A binder for this site on Acetobacter septicolysin had to cover a chemically mixed, largely helical surface. A tryptophan and several small aliphatic side chains offered nonpolar area to bury, but they lay among charged and polar groups that are costly to strip of water without a new partner. All structures and binding outcomes here were computed, not measured.

Target sequence: MKLAEALVLRGDLQKRQGQLHARIKRNTLVQEGEHPAEDPNALLTQYEESALELRTLICAINHTNAHTPFESGTMTDALAERDRLRALVSVVQDIASAATVTRAAQTRSEIRFVPTMNVAALQKKADKLSRDLRDLDVKIQSANWTVDLMTL

Starting binder, a 93-residue minibinder: QKLKYMSPKEFILRLEKLFVDFVKSVAGFLGFAYNALEENDKEAIAFLMSLDDPGGDYDDDEFLEVVEAILKTMFENYVKSVEKLIDDFKESQ

The two are predicted to dock like this:
């Protein structure tokens, strides 16, 4: 299977685990004289089986990312750089929003607020980081659909 | 480092393999993208768009821009692989 398909399957297995967990919890207690709608012990066995399947898939994904060349490093390096760019875009955009003076805030406080950072420069920085993030993500996605999952 | 000799027959077989693998990759990607739209699969769309929230807002133009960008990069990488194979063949002679 392609690495991209394995990543989708990982998400599906995690979602299934959450559904099994909730179904088990709903069936742990019943009113006296009643029985559970589903056997919680059978559901727990299914959960344990899916946990092994998920662990095997995660190991294969991580192995594939660590052994797939990507530019000057590996897919693991590229994924870490994408995480760095995502965090920076989020933080710089939040800082730019926080530094933006609003008329309502000034009127209510009877204290004048002035920015200590250049909001236009922050927006420009966020725009560049967003472009760099998009460009990297397109390359990562293209690799995900091209690379086969390495089975252990 | 000297490359192992590559016969013209082996070169053609490797070139064919590059193309077949590329077509399979593109077909898999486009098939996933089409099905994500047809099923209105918010999680599949978010996966391709790298959205943190599967219920996040997008329009079809934004999604198609992402699909185009990914596809273009796949084509560029295929061309680079073909160029490398051609260079390896020439150097193995």
């Amino acid at each position: 299977m392609k690495l991209a398909e394995a990543l989708v399957l990982r998400g599906d297995l995690q979602k299934r685990q959450g559904q099994l967990h909730a179904r088990i919890k709903r069936n742990t207690l019943v009113q006296e004289g009643e029985h559970p709608a589903e056997d919680p012990n059978a559901l727990l066995t299914q959960y344990e089986e899916s946990a092994l399947e998920l662990r095997t898939l995660i190991c294969a994904i991580n192995h594939t990312n660590a052994h797939t060349p990507f530019e000057s490093g590996t897919m693991t390096d590229a994924l870490a750089e994408r995480d760095r760019l995502r965090a920076l875009v989020s933080v710089v955009q939040d800082i730019a929003s926080a530094a933006t003076v609003t008329r309502a805030a000034q009127t209510r406080s009877e204290i004048r607020f002035v920015p200590t950072m250049n909001v236009a420069a922050l927006q420009k920085k966020a725009d560049k980081l967003s472009r760099d993030l998009r460009d990297l993500d397109v390359k990562i996605q293209s690799a995900n659909w091209t690379v086969d999952l390495m089975t252990l | 480092q000297k490359l192992k000799y590559m016969s013209p027959k082996e070169f053609i077989l490797r070139l064919e393999k590059l193309f077949v693998d590329f077509v399979k990759s593109v077909a898999g990607f486009l098939g996933f993208a089409y099905n994500a739209l047809e099923e209105n699969d918010k999680e599949a769309i978010a996966f391709l768009m790298s959205l943190d929230d599967p219920g996040g807002d997008y329009d079809d133009d934004e999604f198609l821009e992402v699909v185009e960008a990914i596809l273009k990069t796949m084509f560029e990488n295929y061309v680079k692989s073909v160029e490398k194979l051609i260079d390896d063949f020439k150097e193995s002679q």

In the starting model, binder helices 1 and 2 met target W145 and the patch formed by target A4, L7 and V8. A binder loop reached target D137, and helix 3 lay along target V138 to S142. Each design was built on, and compared with, the best so far, called the incumbent. Residues below are the binder's unless marked as the target's.

## Design 1

Here F29→I, F47→L and A69→L sharply lowered predicted binding. F29 in helix 1 had rested on target W145, F47 in helix 2 on the target's A4, L7 and V8, and A69 in helix 3 on target V138. The variant could not be placed reliably, perhaps because smaller aliphatic groups replaced broad rings.

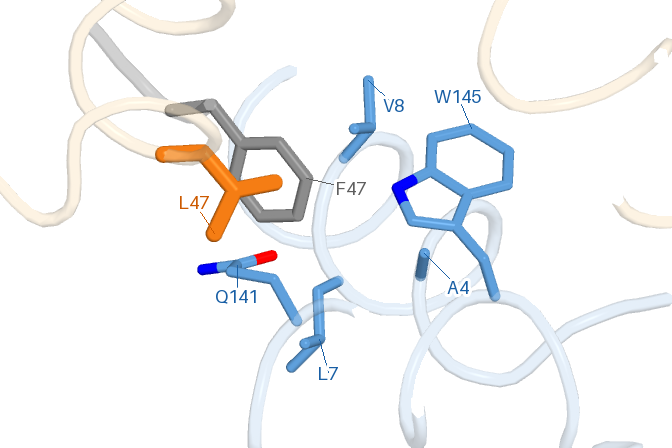
F47→L near target A4, L7, V8, Q141 and W145, with the old side chain gray, the new one orange and target residues blue. In every panel, a dashed line is a polar contact in that particular model; the discussion ignores those that don't recur across predictions.

## Design 2

For F29→R, E43→M and E65→Y, the computed verdict was a greatly impaired binder. Position 29 became charged, helix 2 lost the carboxylate that paired with target K15, and E65 in helix 3 had only grazed target R134. No trustworthy pose emerged to separate these effects.

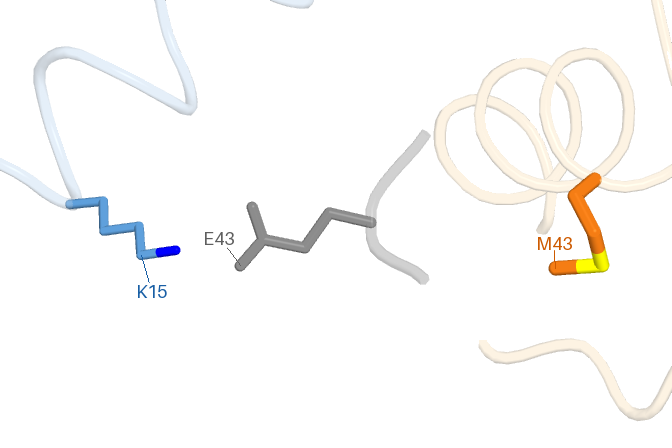
E43→M near target K15, with the variant laid onto the incumbent's pose.

## Design 3

F29→Y with A69→F appeared strongly detrimental to predicted binding. Y29 still met target W145, and F69 reached target R134 as well as V138. However, L48 in helix 2 left target W145, and F47 lost its backbone hydrogen bond to target Q141. The larger side chains may have unseated that helix, despite contacts gained elsewhere.

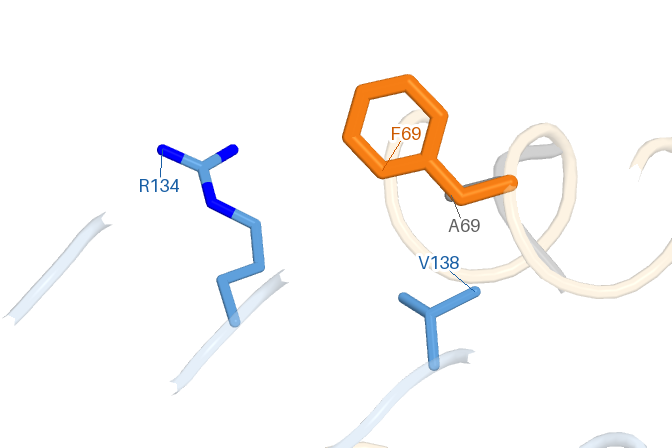
A69→F near target R134 and V138.

## Design 4

Here S25→P, F29→Y and F32→L, all in helix 1, greatly reduced modelled binding. S25 had been at the fringe of the interface, while F32 had spanned target V8 and W145. The new pose was uncertain. Proline can disrupt a helix and leucine covers less surface, so either could have contributed.

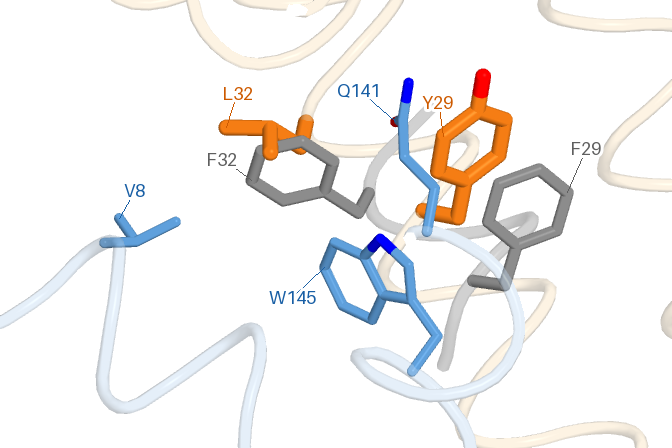
F32→L and F29→Y near target V8, Q141 and W145.

## Design 5

For A69→Q, I70→L and T73→S in helix 3, the predicted verdict was a weaker binder. Q69 stayed against target V138, but L70 lost isoleucine's packing and backbone hydrogen bond with target S142. S73 hydrogen-bonded to that serine while giving up contact with target K139. New contacts from M74 apparently did not compensate.

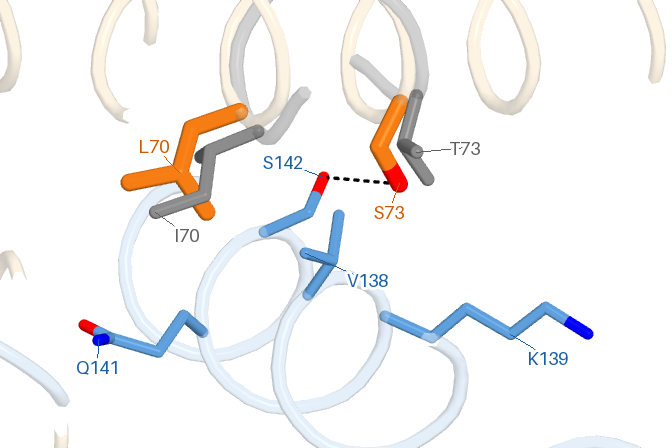
I70→L and T73→S near target V138, K139, Q141 and S142.

## Design 6

E43→Q with I70→Y appeared very damaging to predicted binding. An amide could not preserve the salt bridge to target K15, and tyrosine may have fitted poorly where I70 had nestled among target V138, Q141 and S142. Without a dependable pose, both explanations remained guesses.

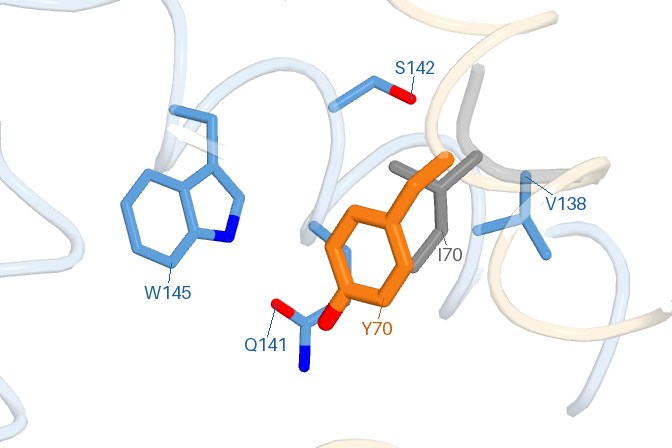
I70→Y near target V138, Q141, S142 and W145, with the variant laid onto the incumbent's pose.

## Design 7

Here G28→S and T73→Q raised predicted binding. In helix 1, S28 settled against target W145, which glycine had hardly reached. The longer Q73 added target V138 to its contacts with target K139 and S142. S25 and N77 gained hydrogen bonds to target K2 and S142 respectively, although I70 lost its own. Fuller coverage plausibly helped, and both changes passed into the new incumbent.

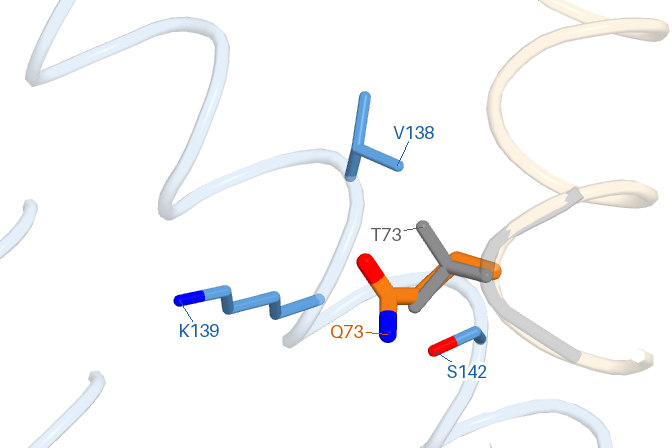
T73→Q near target V138, K139 and S142.

## Design 8

For S25→R and L48→F, the modelled verdict was a far poorer binder. S25 had hydrogen-bonded to target K2, and L48 had leaned on target W145. Arginine may have repelled the lysine, or phenylalanine crowded the tryptophan, but the pose was too uncertain to tell.

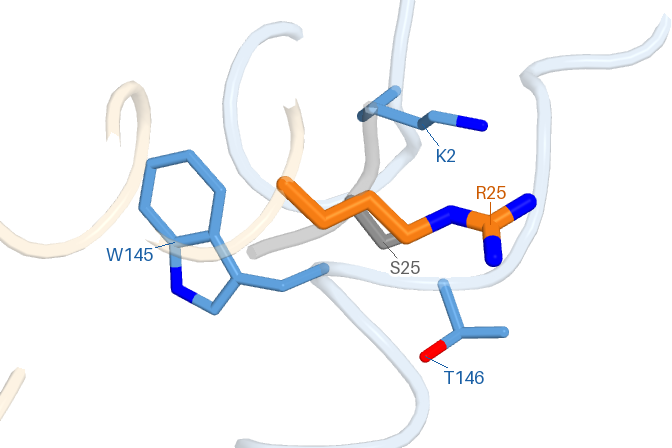
S25→R near target K2, W145 and T146.

## Design 9

I70→Y with M74→Y appeared highly unfavorable for predicted binding. I70 had touched target Q141 and S142, and M74, a helical turn away, target S142 and W145. No convincing complex formed in the model, suggesting that this face of helix 3 lacked room for the paired rings.

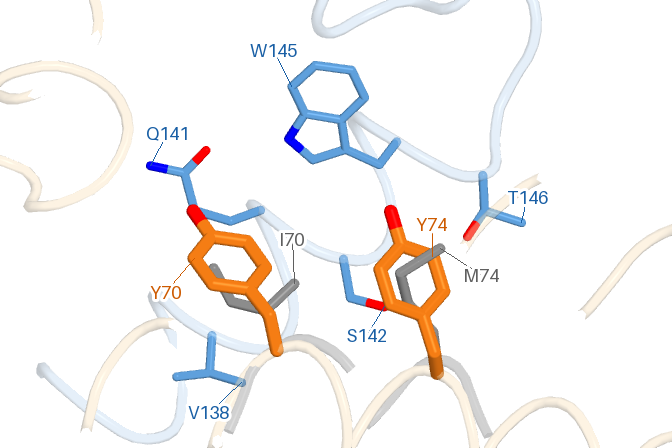
I70→Y and M74→Y near target V138, Q141, S142, W145 and T146.

## Design 10

Here F29→L and E43→W lowered computed binding. L29 kept contact with target W145, while W43 lay against target K15 in place of the salt bridge. The S25 hydrogen bond to target K2 also vanished. Nonpolar contact may have been a poor substitute for charge pairing.

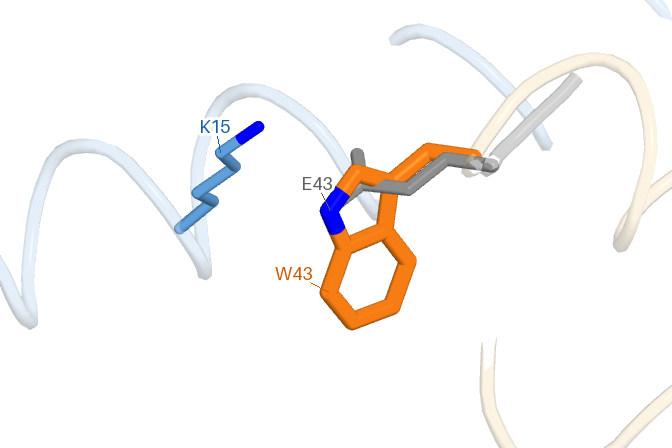
E43→W near target K15.

## Design 11

For L48→Q, S50→N and Q73→Y, the predicted verdict was a severely impaired binder. Q48 only brushed target W145, and the loop's hydrogen bond at position 50 moved from target D137 to R86. Y73 kept glutamine's neighbors, but F47 left target A4 and N77 released target S142. Weaker nonpolar packing by helix 2 was one possible cause.

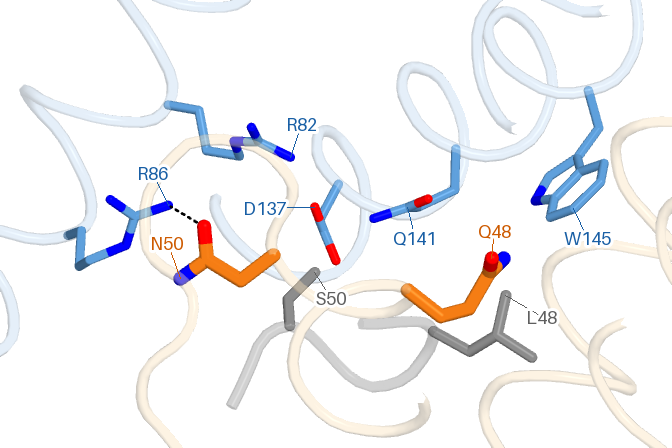
S50→N and L48→Q near target R82, R86, D137, Q141 and W145.

## Design 12

S28→R, F29→W and S50→H appeared strongly detrimental to modelled binding. R28 gained a salt bridge to target E5, W29 stayed on target W145, and H50 kept the hydrogen bond to target D137. Yet L48 lost target W145, I70 no longer packed against target S142, and S25 released target K2. The added bulk may have displaced existing contacts.

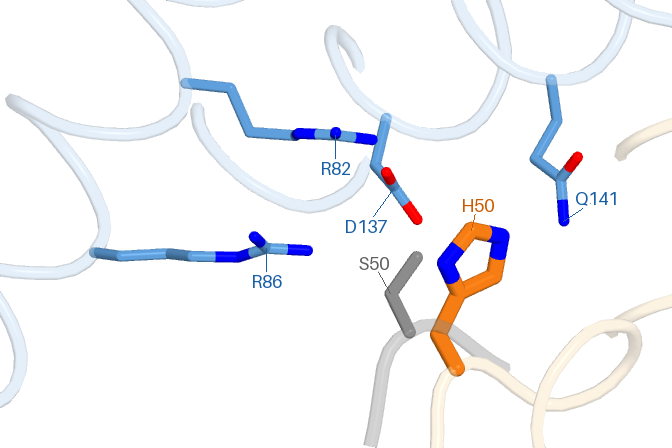
S50→H near target R82, R86, D137 and Q141.

## Design 13

Here L48→I and S50→F kept predicted binding about steady. I48 lost contact with target W145 as F47 gained it, and made a backbone hydrogen bond to target Q141. F50 traded serine's hydrogen bond for packing against target R82, D137, I140 and Q141, while loop residue D52 paired with target R86. Gains and losses seemingly balanced, and neither change was kept.

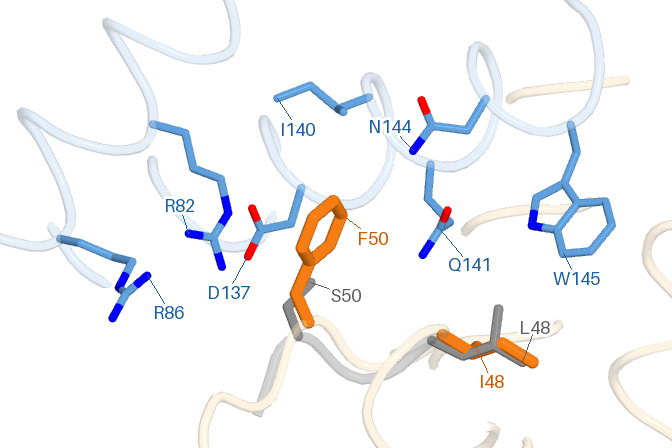
S50→F and L48→I near target R82, R86, D137, I140, Q141 and W145.

## Design 14

For E43→W and F47→V, the computed verdict was a much weaker binder. W43 found no stable partner to replace target K15. V47 retained the backbone hydrogen bond to target Q141 but no longer reached target A4, L7 or V8, and L48 slipped off target W145. Helix 2 had thus lost both ionic and nonpolar anchors, a likely explanation.

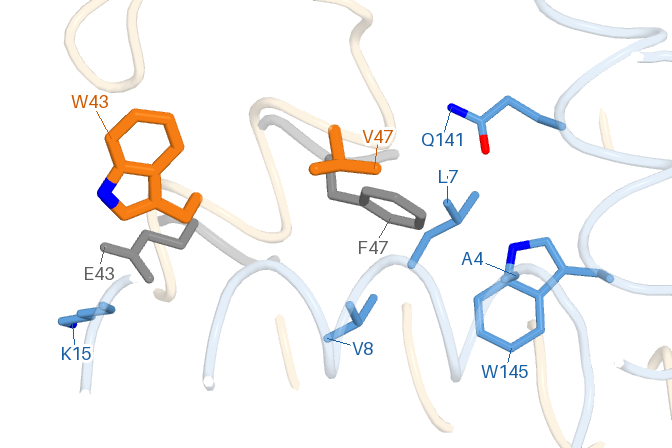
F47→V and E43→W near target A4, L7, V8, K15, Q141 and W145.

## Design 15

F29→K with I70→L appeared very harmful to predicted binding. Lysine replaced the ring that had met target W145 with a charged chain, and leucine shifted the branching beside target Q141 and S142. The variant had no reliable placement, so its contacts could not explain the result.

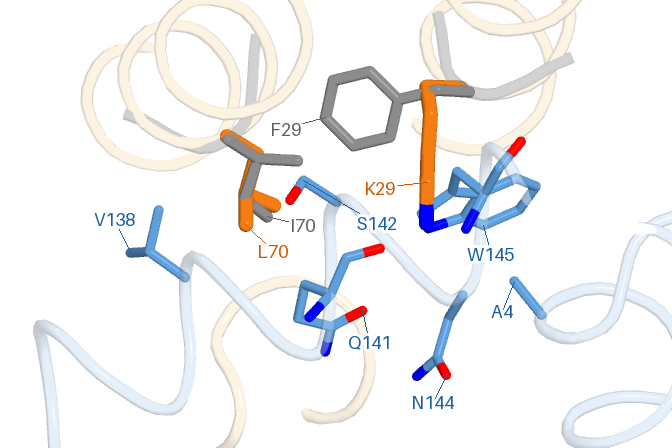
I70→L and F29→K near target V138, Q141, S142 and W145, with the variant laid onto the incumbent's pose.

## Design 16

Here E38→K, E43→D and S50→G left modelled binding roughly unchanged. Position 38 in helix 1 made no lasting target contact with either charge, and the shorter D43 still paired with target K15. G50 exchanged the hydrogen bond to target D137 for a backbone one to target R86, which also paired with D52. These polar rearrangements seemed tolerable, but the incumbent stayed.

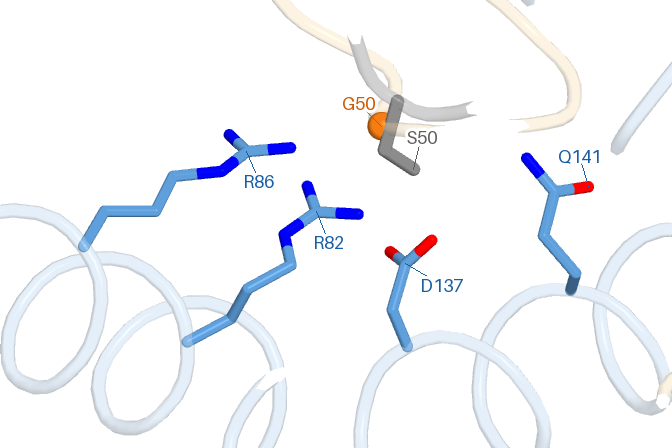
S50→G near target R82, R86, D137 and Q141.

## Design 17

For S28→L, S50→M and N77→D, the predicted verdict was an improved binder. L28 covered target K2 as well as W145. M50 gave up serine's hydrogen bond but lay along target R82, D137 and Q141, with a backbone hydrogen bond to that arginine. D77 in helix 3 preserved the hydrogen bond to target S142. F47 reached target W145 and D52 paired with target R86, while S25 left target K2 and I70 left target S142. Broader packing probably helped, though no change was isolated, and all were kept.

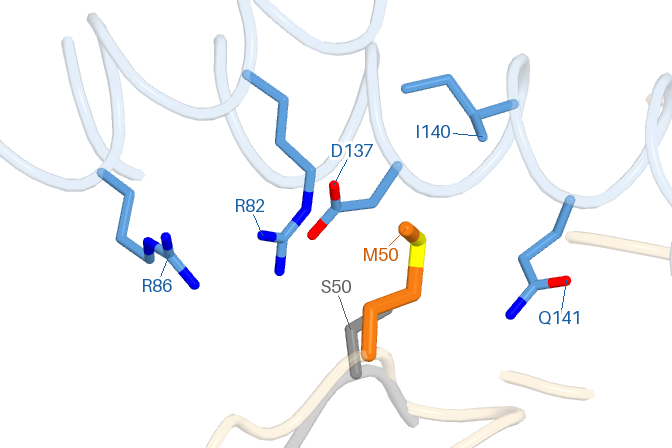
S50→M near target R82, R86, D137, I140 and Q141.

## What the target asked of a binder

Design 17 was the overall best, with a confidently modelled interface and far better predicted binding than the start. It carried G28→L, S50→M, T73→Q and N77→D.

Final sequence: QKLKYMSPKEFILRLEKLFVDFVKSVALFLGFAYNALEENDKEAIAFLMMLDDPGGDYDDDEFLEVVEAILKQMFEDYVKSVEKLIDDFKESQ

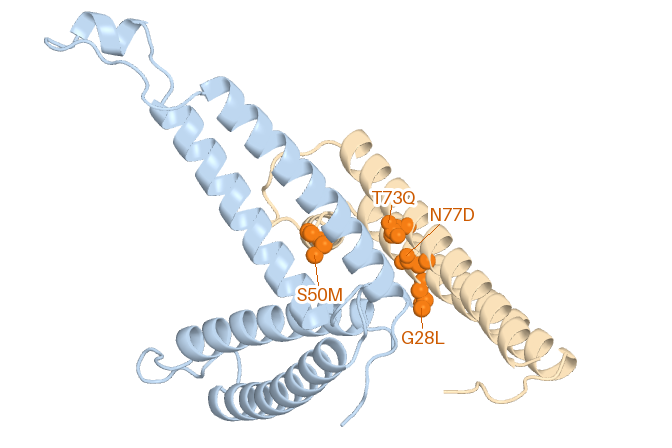
The final complex, with the target pale blue, the binder pale orange and side chains that differ from the start as orange spheres.

Because changes always came in groups, preferences at single positions remained inferences. The predictions favored a nonpolar collar around target W145, built from L28, F29, F32, F47 and L48, with F47 also covering target A4, L7 and V8. Every design that replaced F29, F32 or F47 fared worse, even with another aromatic at 29.

Along target V138 to S142, the predictions favored small A69, branched I70, the longer Q73, flexible M74 and a hydrogen-bonding residue at 77. At the polar margins they favored an acid at 43 for target K15, and D52 for target R86. Position 50 tolerated glycine or phenylalanine and held methionine in the best design. All of these accompanied the D52 salt bridge, which asparagine and histidine did not.

The predictions argued against shrinking the phenylalanines, removing the charge at 43, putting large rings on helix 3, or accepting new contacts at the cost of the packing around target W145.